Researcher: The target is 7,8-dihydroneopterin aldolase: MEYRIVLSRMEFRALHGCYELERKVGNRFTVDLELTAELGDAAVQDDVRKTVNYLTVYEVVRMQMRITQHTIERVAMNIIEAIYAAFAQVRHVKCTVSKLAPPLGGKLEKVSVVLEK

The starting binder is a nanobody: QVQLQESGGGLVQAGGSLRLSCAASGGTRRIVIMGWFRQAPGKEREFVAASNWIVGRTYYADSVRGRFTISRDNAKNTVYLEMNSLKPEDTAVYYCAAQTNLPNLNLKEEDVDFWGQGTQVTVSS

A model of the two together, with the target as the first chain:
């Protein structure tokens, strides 16, 4: 049996981007994750060790957001790869990385990349 | 099946130093945290240090903080424990421990997937 874990709108300040000012001042980002994982005995035993620990998931995401990249596509891929490395019971990951108020010279609330694997 | 091989134990005078190594081989999943526990005669096994490579953190027991340093060579799948300012109370069998799943950020005894055979460290006065 499978279940989904959703972490919504995790907010970070980070330096991802190609422009020099972005890499010095930073931007605000959000990360949305949807994980599909194998349900073992976790629901029966109320045991954090037998579930995907969402506190651990958050810290994995936080670590990837601290590693500066040129593109948010790379950030999203790194998050997905780190999630699969950390949690053997994960079967599918949908990761959305959004840069808020991107420096495009136009009126845009955010730009988002969605990766699924 | 992951196998862990410790080396570097031995006899040393108080105040001295030793470097332990643990090399991992086999298995199909990536190791995500490696570390060390130790057990003195007549005592329970206790945590010493861990290196979490997914989140880039190291952890130390209070009794060794500032004296011991854990490091990892990712290319060799090897963890090291540099032990300085050794005391007689550091005398124990040191066990390498590893996990291929990350239920917690730190290495907990109940979460360890693989253990080494142990290496003796003896600190004389």
């Amino acid at each position: 049996m499978e279940y989904r874990i959703v972490l919504s709108r995790m907010e970070f300040r980070a330096l991802h981007g190609c422009y020099e000012l972005e890499r010095k001042v930073g931007n605000r980002f959000t990360v949305d994750l949807e994980l599909t994982a194998e349900l073992g005995d976790a629901a029966v035993q109320d045991d954090v060790r037998k579930t995907v620990n969402y506190l651990t998931v958050y810290e994995v995401v936080r670590m990837q957001m601290r590693i500066t990249q040129h593109t948010i596509e790379r950030v999203a891929m790194n998050i997905i790869e780190a999630i699969y490395a950390a949690f053997a019971q994960v079967r599918h990951v949908k990761c959305t990385v959004s840069k808020l108020a991107p420096p495009l010279g136009g009126k845009l609330e955010k730009v988002s990349v969605v990766l699924e694997k | 099946q992951v196998q862990l091989q410790e080396s570097g134990g031995g006899l040393v005078q108080a105040g001295g130093s030793l470097r332990l190594s643990c090399a991992a081989s086999g298995g199909t999943r990536r190791i995500v945290i490696m570390g060390w526990f130790r057990q003195a005669p007549g005592k329970e096994r206790e945590f010493v240090a861990a290196s979490n490579w997914i989140v880039g953190r190291t952890y130390y027991a209070d009794s060794v903080r500032g004296r011991f340093t854990i490091s990892r060579d990712n290319a060799k799948n090897t963890v090291y424990l540099e032990m300085n300012s050794l005391k007689p109370e550091d005398t124990a069998v040191y066990y390498c421990a590893a996990q291929t799943n990350l239920p917690n950020l730190n290495l907990k005894e109940e979460d360890v997937d693989f253990w080494g055979q142990g290496t003796q460290v003896t600190v004389s006065s």

Where do they meet?

Modeller: The site spans the target's helical residues R49, T56, E59, V60, R62, M63 and Y84 to A86, plus loop residues N53 and F87 to Q89. The binder's CDR1 lies by A85, its CDR2 covers V60 and M63, and its CDR3 stretches from A88 to R49. Numbering is sequential along each chain, with no antibody scheme. All structures and binding effects here are computed and would need confirming by experiment.

Researcher: Binder G56 and K108 have no stable target contact. Quick check on G56E+K108Y: predicted gain, loss, or wash?

Modeller: A predicted gain, so this becomes the parent, the design that further changes build on. E56 rests against target M63, binder I54 picks up target A86, and Y108 makes no lasting contact. The added packing may help, but neither change is tested alone.

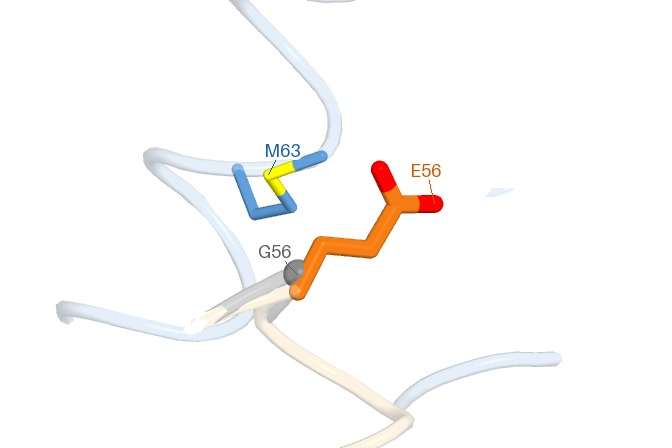
G56E beside target M63, with the old residue gray, the new one orange and the target blue. Dashes in these pictures mark polar contacts in a single prediction; some don't hold up in repeat predictions, and the text doesn't count them.

Researcher: Binder R29 hydrogen-bonds to the target backbone at Y84 and A85 and touches A88, while V55 meets target V60 and M63. Would one anticipate weaker binding with R29Y+V55M?

Modeller: Yes, much weaker binding is anticipated. No reliable pose emerges, so there are no new contacts to read. Losing arginine's hydrogen bonds is one possible cause.

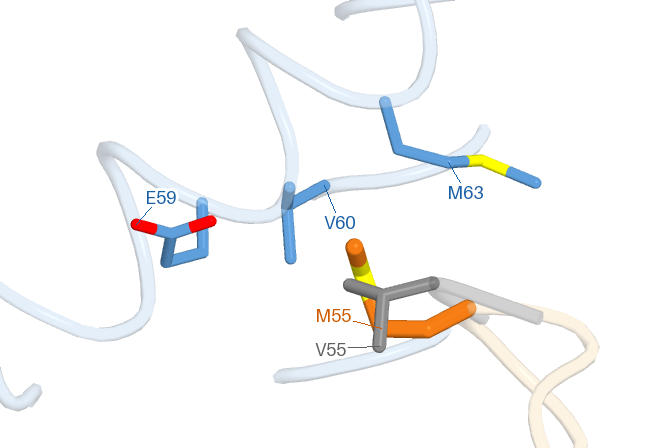
V55M with target E59, V60 and M63.

Researcher: R29M+V32I+E56W replaces that same arginine, along with V32, which grazes target A85 and A86, and E56, on target M63. Is binding predicted to improve?

Modeller: No, it is predicted to be far worse. I32 meets target A86 and W56 covers M63 and I67, but M29 has no stable contact. Methionine's side chain cannot donate hydrogen bonds, and the extra packing may not make up for them.

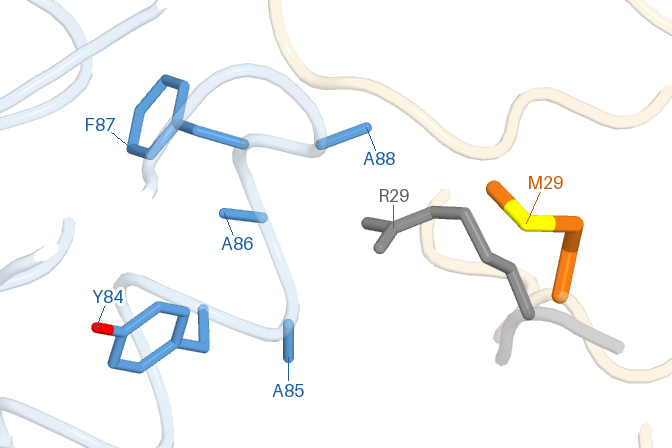
R29M with target residues Y84 to A88.

Researcher: Binder P103 leans on target R49, and its backbone hydrogen-bonds to target N53. P103I: gain, loss, or wash?

Modeller: A computed gain, and the new parent. I103 keeps both contacts and adds a backbone bond to target T56. Binder I54, N101 and L102 gain packing against target A85, A88 and F87, respectively. Removing proline's ring plausibly lets the loop settle more closely.

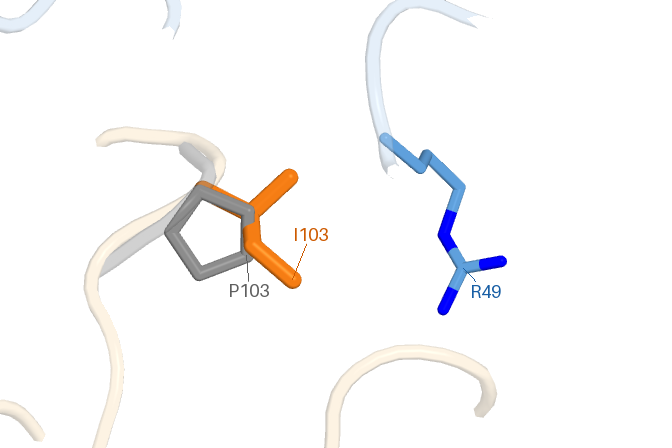
P103I with target R49.

Researcher: Binder I54 now touches target V60, A85 and A86, and N101 both touches target A88 and hydrogen-bonds to its backbone. Would one expect I54T+N101I to bind less well than the parent?

Modeller: Yes, a large loss is expected. T54 keeps only V60, and I101 touches A88 without the hydrogen bond. Binder L105 gains target T56, but I103 loses its bond there and binder R30 leaves A85. Reduced nonpolar coverage and lost hydrogen bonds could both contribute.

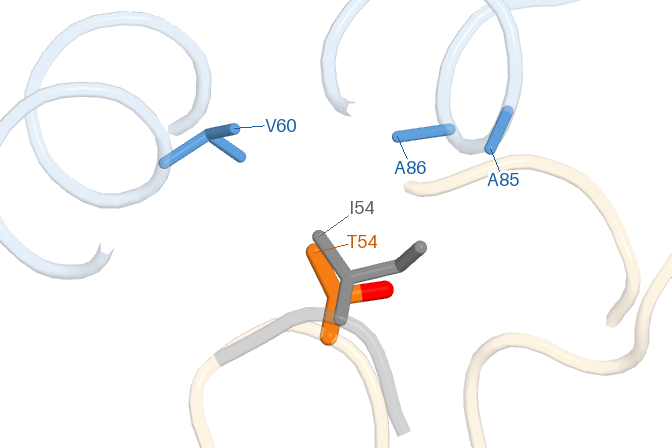
I54T with target V60, A85 and A86.

Researcher: Binder E110 lies against target R49, with a backbone hydrogen bond to it, while N101 holds target A88. Does the binder do better with N101R+E110L?

Modeller: No, modelled binding is far worse. L110 keeps its position's contacts, but R101 abandons A88 for the backbone of R49, bringing two positive charges together. At target T56, L105 again gains contact as I103 loses its bond. Repulsion and the missing A88 bond are likely costs.

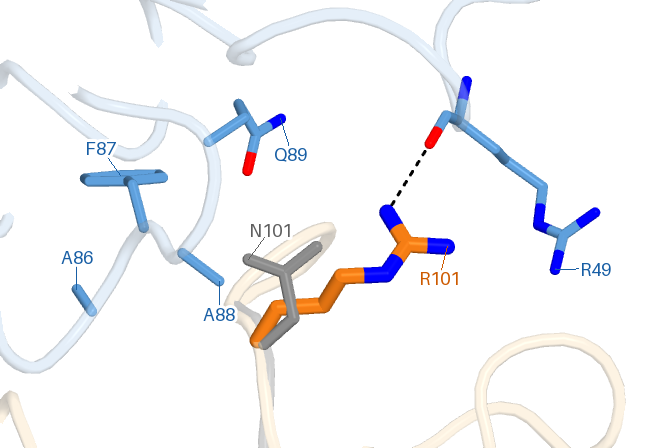
N101R with target R49 and A86 to Q89.

Researcher: Binder R30 touches target A85, I54 spans V60, A85 and A86, and V55 now meets E59 and V60. Quick check on R30W+I54V+V55I: gain, loss, or wash?

Modeller: A predicted loss. W30 stays on A85, I55 touches V60 and M63, and the shorter V54 no longer reaches A85. The same trade at target T56 recurs. Position 54 may need isoleucine's reach, though this step cannot separate the changes.

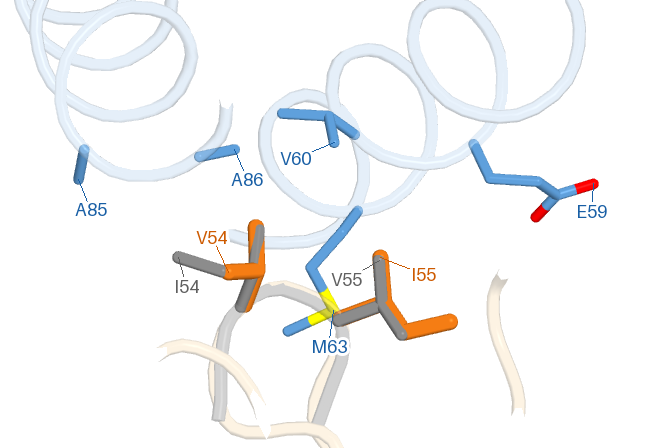
I54V+V55I with target E59, V60, M63, A85 and A86.

Researcher: Binder R30 sits on target A85, binder W53 has no stable contact, and N104 just brushes target N53 and T56. Would one anticipate weaker binding from R30Q+W53F+N104E?

Modeller: No, one would anticipate better binding, and this becomes the parent. E104 forms a salt bridge with target R49, Q30 only grazes A85, and F53 has no steady partner. An acid suits that arginine, but the gain belongs to the three changes together.

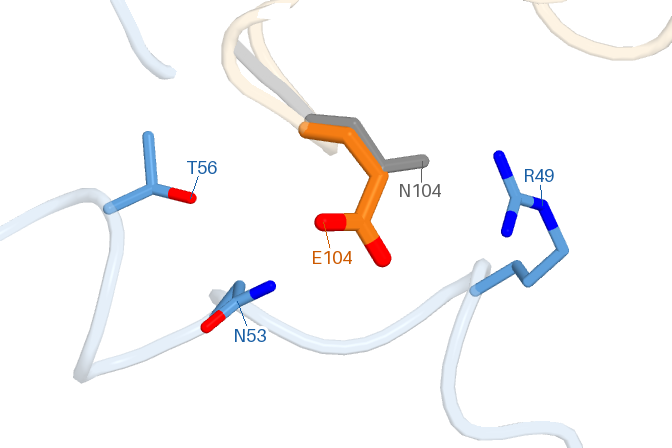
N104E with target R49, N53 and T56.

Researcher: Binder N101 now hydrogen-bonds to target Q89 as well as the A88 backbone. Is predicted binding better with N101L?

Modeller: No, it is predicted to be far worse. L101 lies against target F87 and A88 but makes neither bond. Binder R29 also loses its A85 bond and A88 contact, and E104 its salt bridge. Leucine is close to asparagine in size, so this lone change suggests that the polar amide matters.

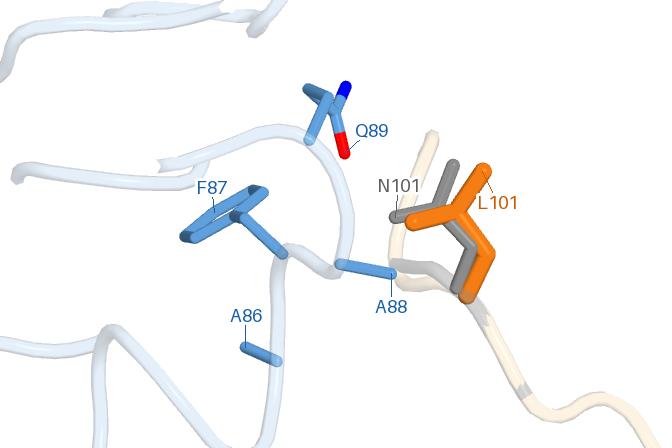
N101L with target A86, F87, A88 and Q89.

Researcher: Binder L102 nestles among target T56, A86 and F87, bonding backbone to backbone with A86. Q30 grazes target A85, and E110 touches target R49. Q30F+L102R+E110D: gain, loss, or wash?

Modeller: A large predicted loss, with no dependable placement of the binder. I suspect the cost of putting a charge in leucine's largely nonpolar seat, but there are no contacts to confirm it.

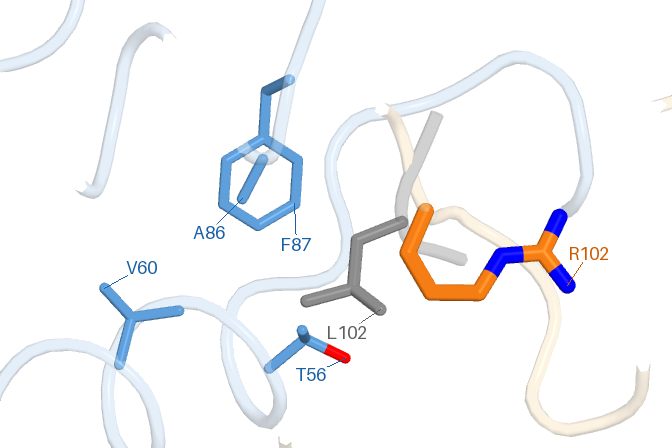
L102R with target T56, V60, A86 and F87.

Researcher: Binder D111 forms a salt bridge with target R49, and I54 covers target V60, A85 and A86. Would one expect I54Y+D111S to weaken binding?

Modeller: Yes, far weaker binding is expected, and the complex is too uncertain to interpret. Tyrosine may be too bulky against those helices, while serine gives up the charge that pairs with R49.

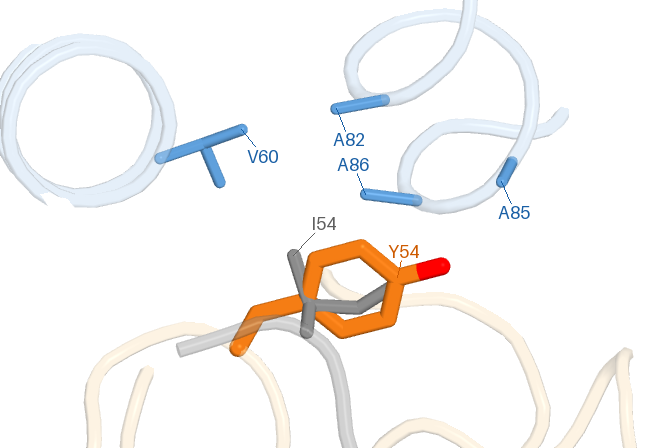
I54Y with target V60, A82, A85 and A86.

Researcher: Does the binder do better with E110D alone, shortening a side chain that rests on target R49?

Modeller: No, predicted binding is about the same, and the parent stays. D110 has no stable contact, and binder E104 loses its bridge to R49. Apparently neither interaction is essential.

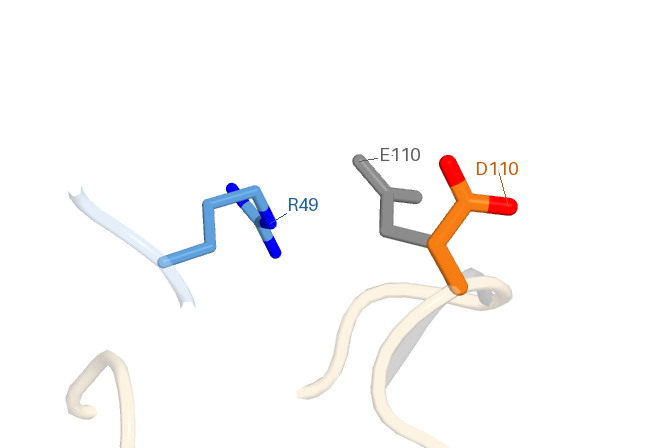
E110D with target R49.

Researcher: N101Y replaces the amide that bonds to target A88 and Q89. Gain, loss, or wash?

Modeller: A computed loss. Y101 only skims A86 and A88, while binder I54 loses target A85 and L102 loses F87. Tyrosine can form hydrogen bonds, but its hydroxyl probably sits too far out to stand in for the amide.

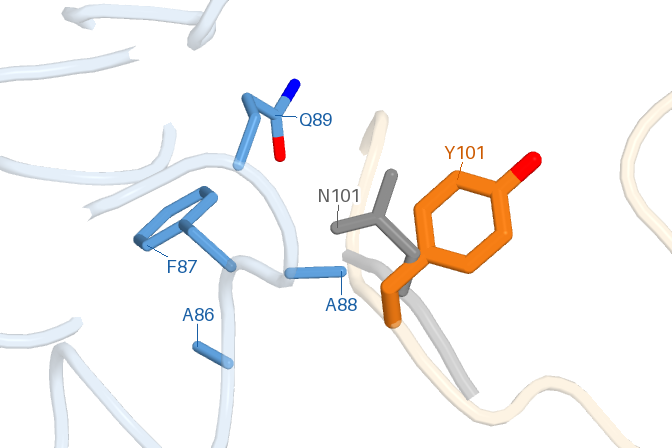
N101Y with target A86, F87, A88 and Q89.

Researcher: Binder I103, E110 and D111 all meet target R49, the last through a salt bridge, and I103's backbone bonds to target N53 and T56. Would one anticipate weaker binding with I103L+E110D+D111E?

Modeller: Yes, weaker binding is anticipated. L103 keeps only the T56 bond. D110 now pairs with R49, but E111 hardly reaches it and E104's bridge goes. Since E110D alone is neutral, altered shape at 103 or length at 111 is the likelier cause.

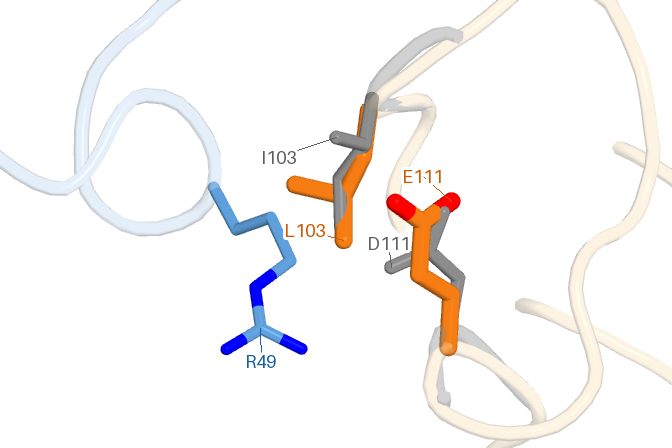
I103L+D111E with target R49.

Researcher: Binder R29, N101 and L102 all hydrogen-bond to the target backbone between Y84 and A88. Is binding predicted to improve with R29S+N101F+L102V?

Modeller: No, the prediction is far worse, without a trustworthy pose. Serine lacks arginine's reach, phenylalanine has no amide, and valine fills less space than leucine, so any of them could contribute.

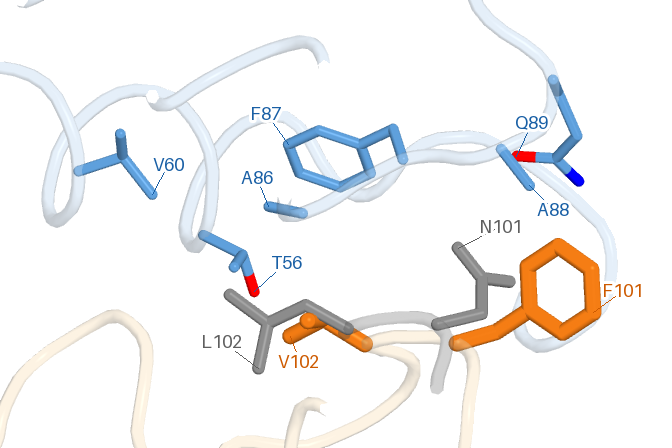
N101F+L102V with target T56, V60 and A86 to Q89.

Researcher: Binder V32 touches target A86, V55 meets target E59 and V60, and L102 sits among target T56, A86 and F87. V32F+V55I+L102Y: gain, loss, or wash?

Modeller: A large modelled loss. The binder cannot be placed with confidence, so contacts offer no explanation. Two new aromatic rings near A86 might overcrowd the interface.

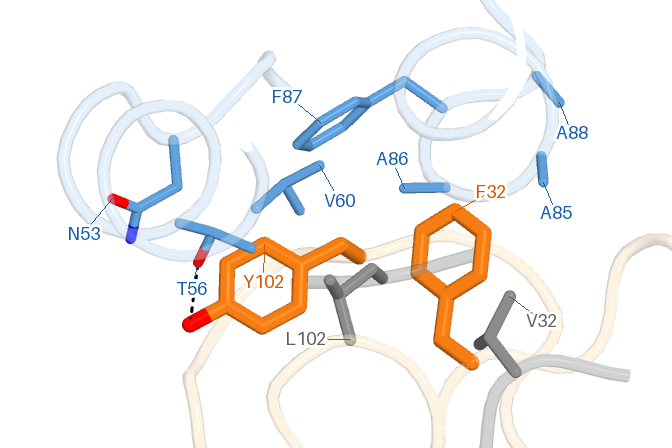
V32F+L102Y with target N53, T56, V60 and A85 to A88.

Researcher: Binder L105 lies against target E59, and D111 pairs with target R49. Would one expect L105H+D111W to bind less well than the parent?

Modeller: Yes, much weaker binding is expected. H105 touches target T56 and E59, and W111 lies against R49, but both salt bridges to R49 vanish, as does E110's contact. Leaving that arginine without an acidic partner is a plausible cause, though histidine may share the blame.

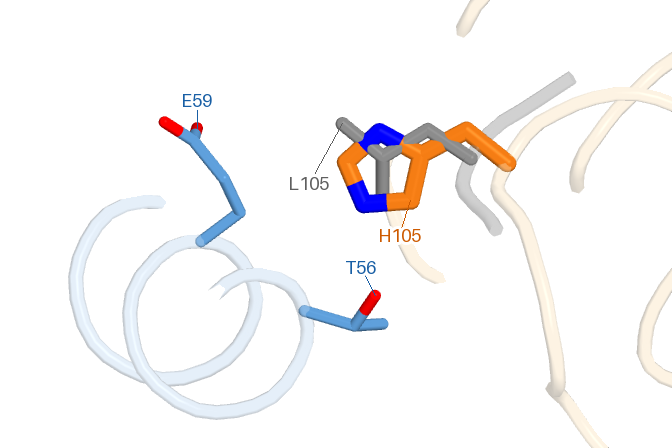
L105H with target T56 and E59.

Researcher: Which design comes out best overall?

Modeller: The one carrying R30Q+W53F+G56E+P103I+N104E+K108Y, which is predicted to bind far better than the start and has a confidently modelled interface. Its sequence is: QVQLQESGGGLVQAGGSLRLSCAASGGTRQIVIMGWFRQAPGKEREFVAASNFIVERTYYADSVRGRFTISRDNAKNTVYLEMNSLKPEDTAVYYCAAQTNLIELNLYEEDVDFWGQGTQVTVSS

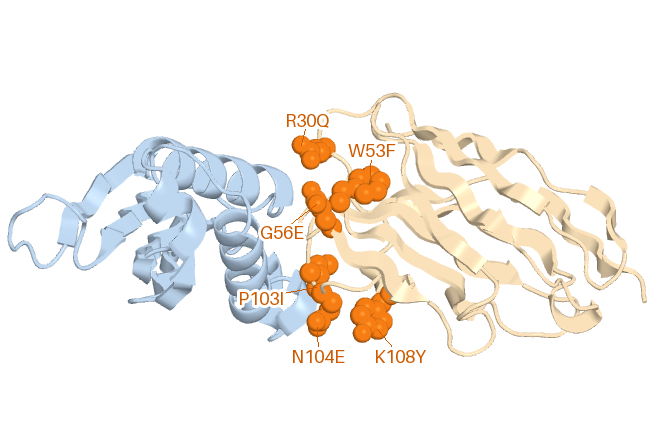
The final complex, with the target pale blue, the binder pale orange and side chains that differ from the start as orange spheres.

Researcher: What does this target want from a binder?

Modeller: The predictions favor hydrogen bonds to the target backbone from Y84 to A88, supplied by the side chains of binder R29 and N101 and the backbone of L102. The clearest evidence, from single changes, is for a small amide at 101 and for isoleucine over proline at 103.

They also favor medium-sized aliphatic side chains against the target's T56, V60, A85, A86 and F87: binder I54 and L102, flanked by V32 and V55. Nearby, binder E56 rests on target M63 and R57 pairs with target E59. Target R49 appears to want an acidic partner, which D111 provides, while the second bridge from E104 seems dispensable.

The predictions argue against trading the amide at 101 for a greasy or aromatic group. Less certainly, since those changes come in combinations, they also argue against replacing R29, shrinking I54, putting rings at 54 or 102 or a charge at 102, and stripping the acids from around target R49.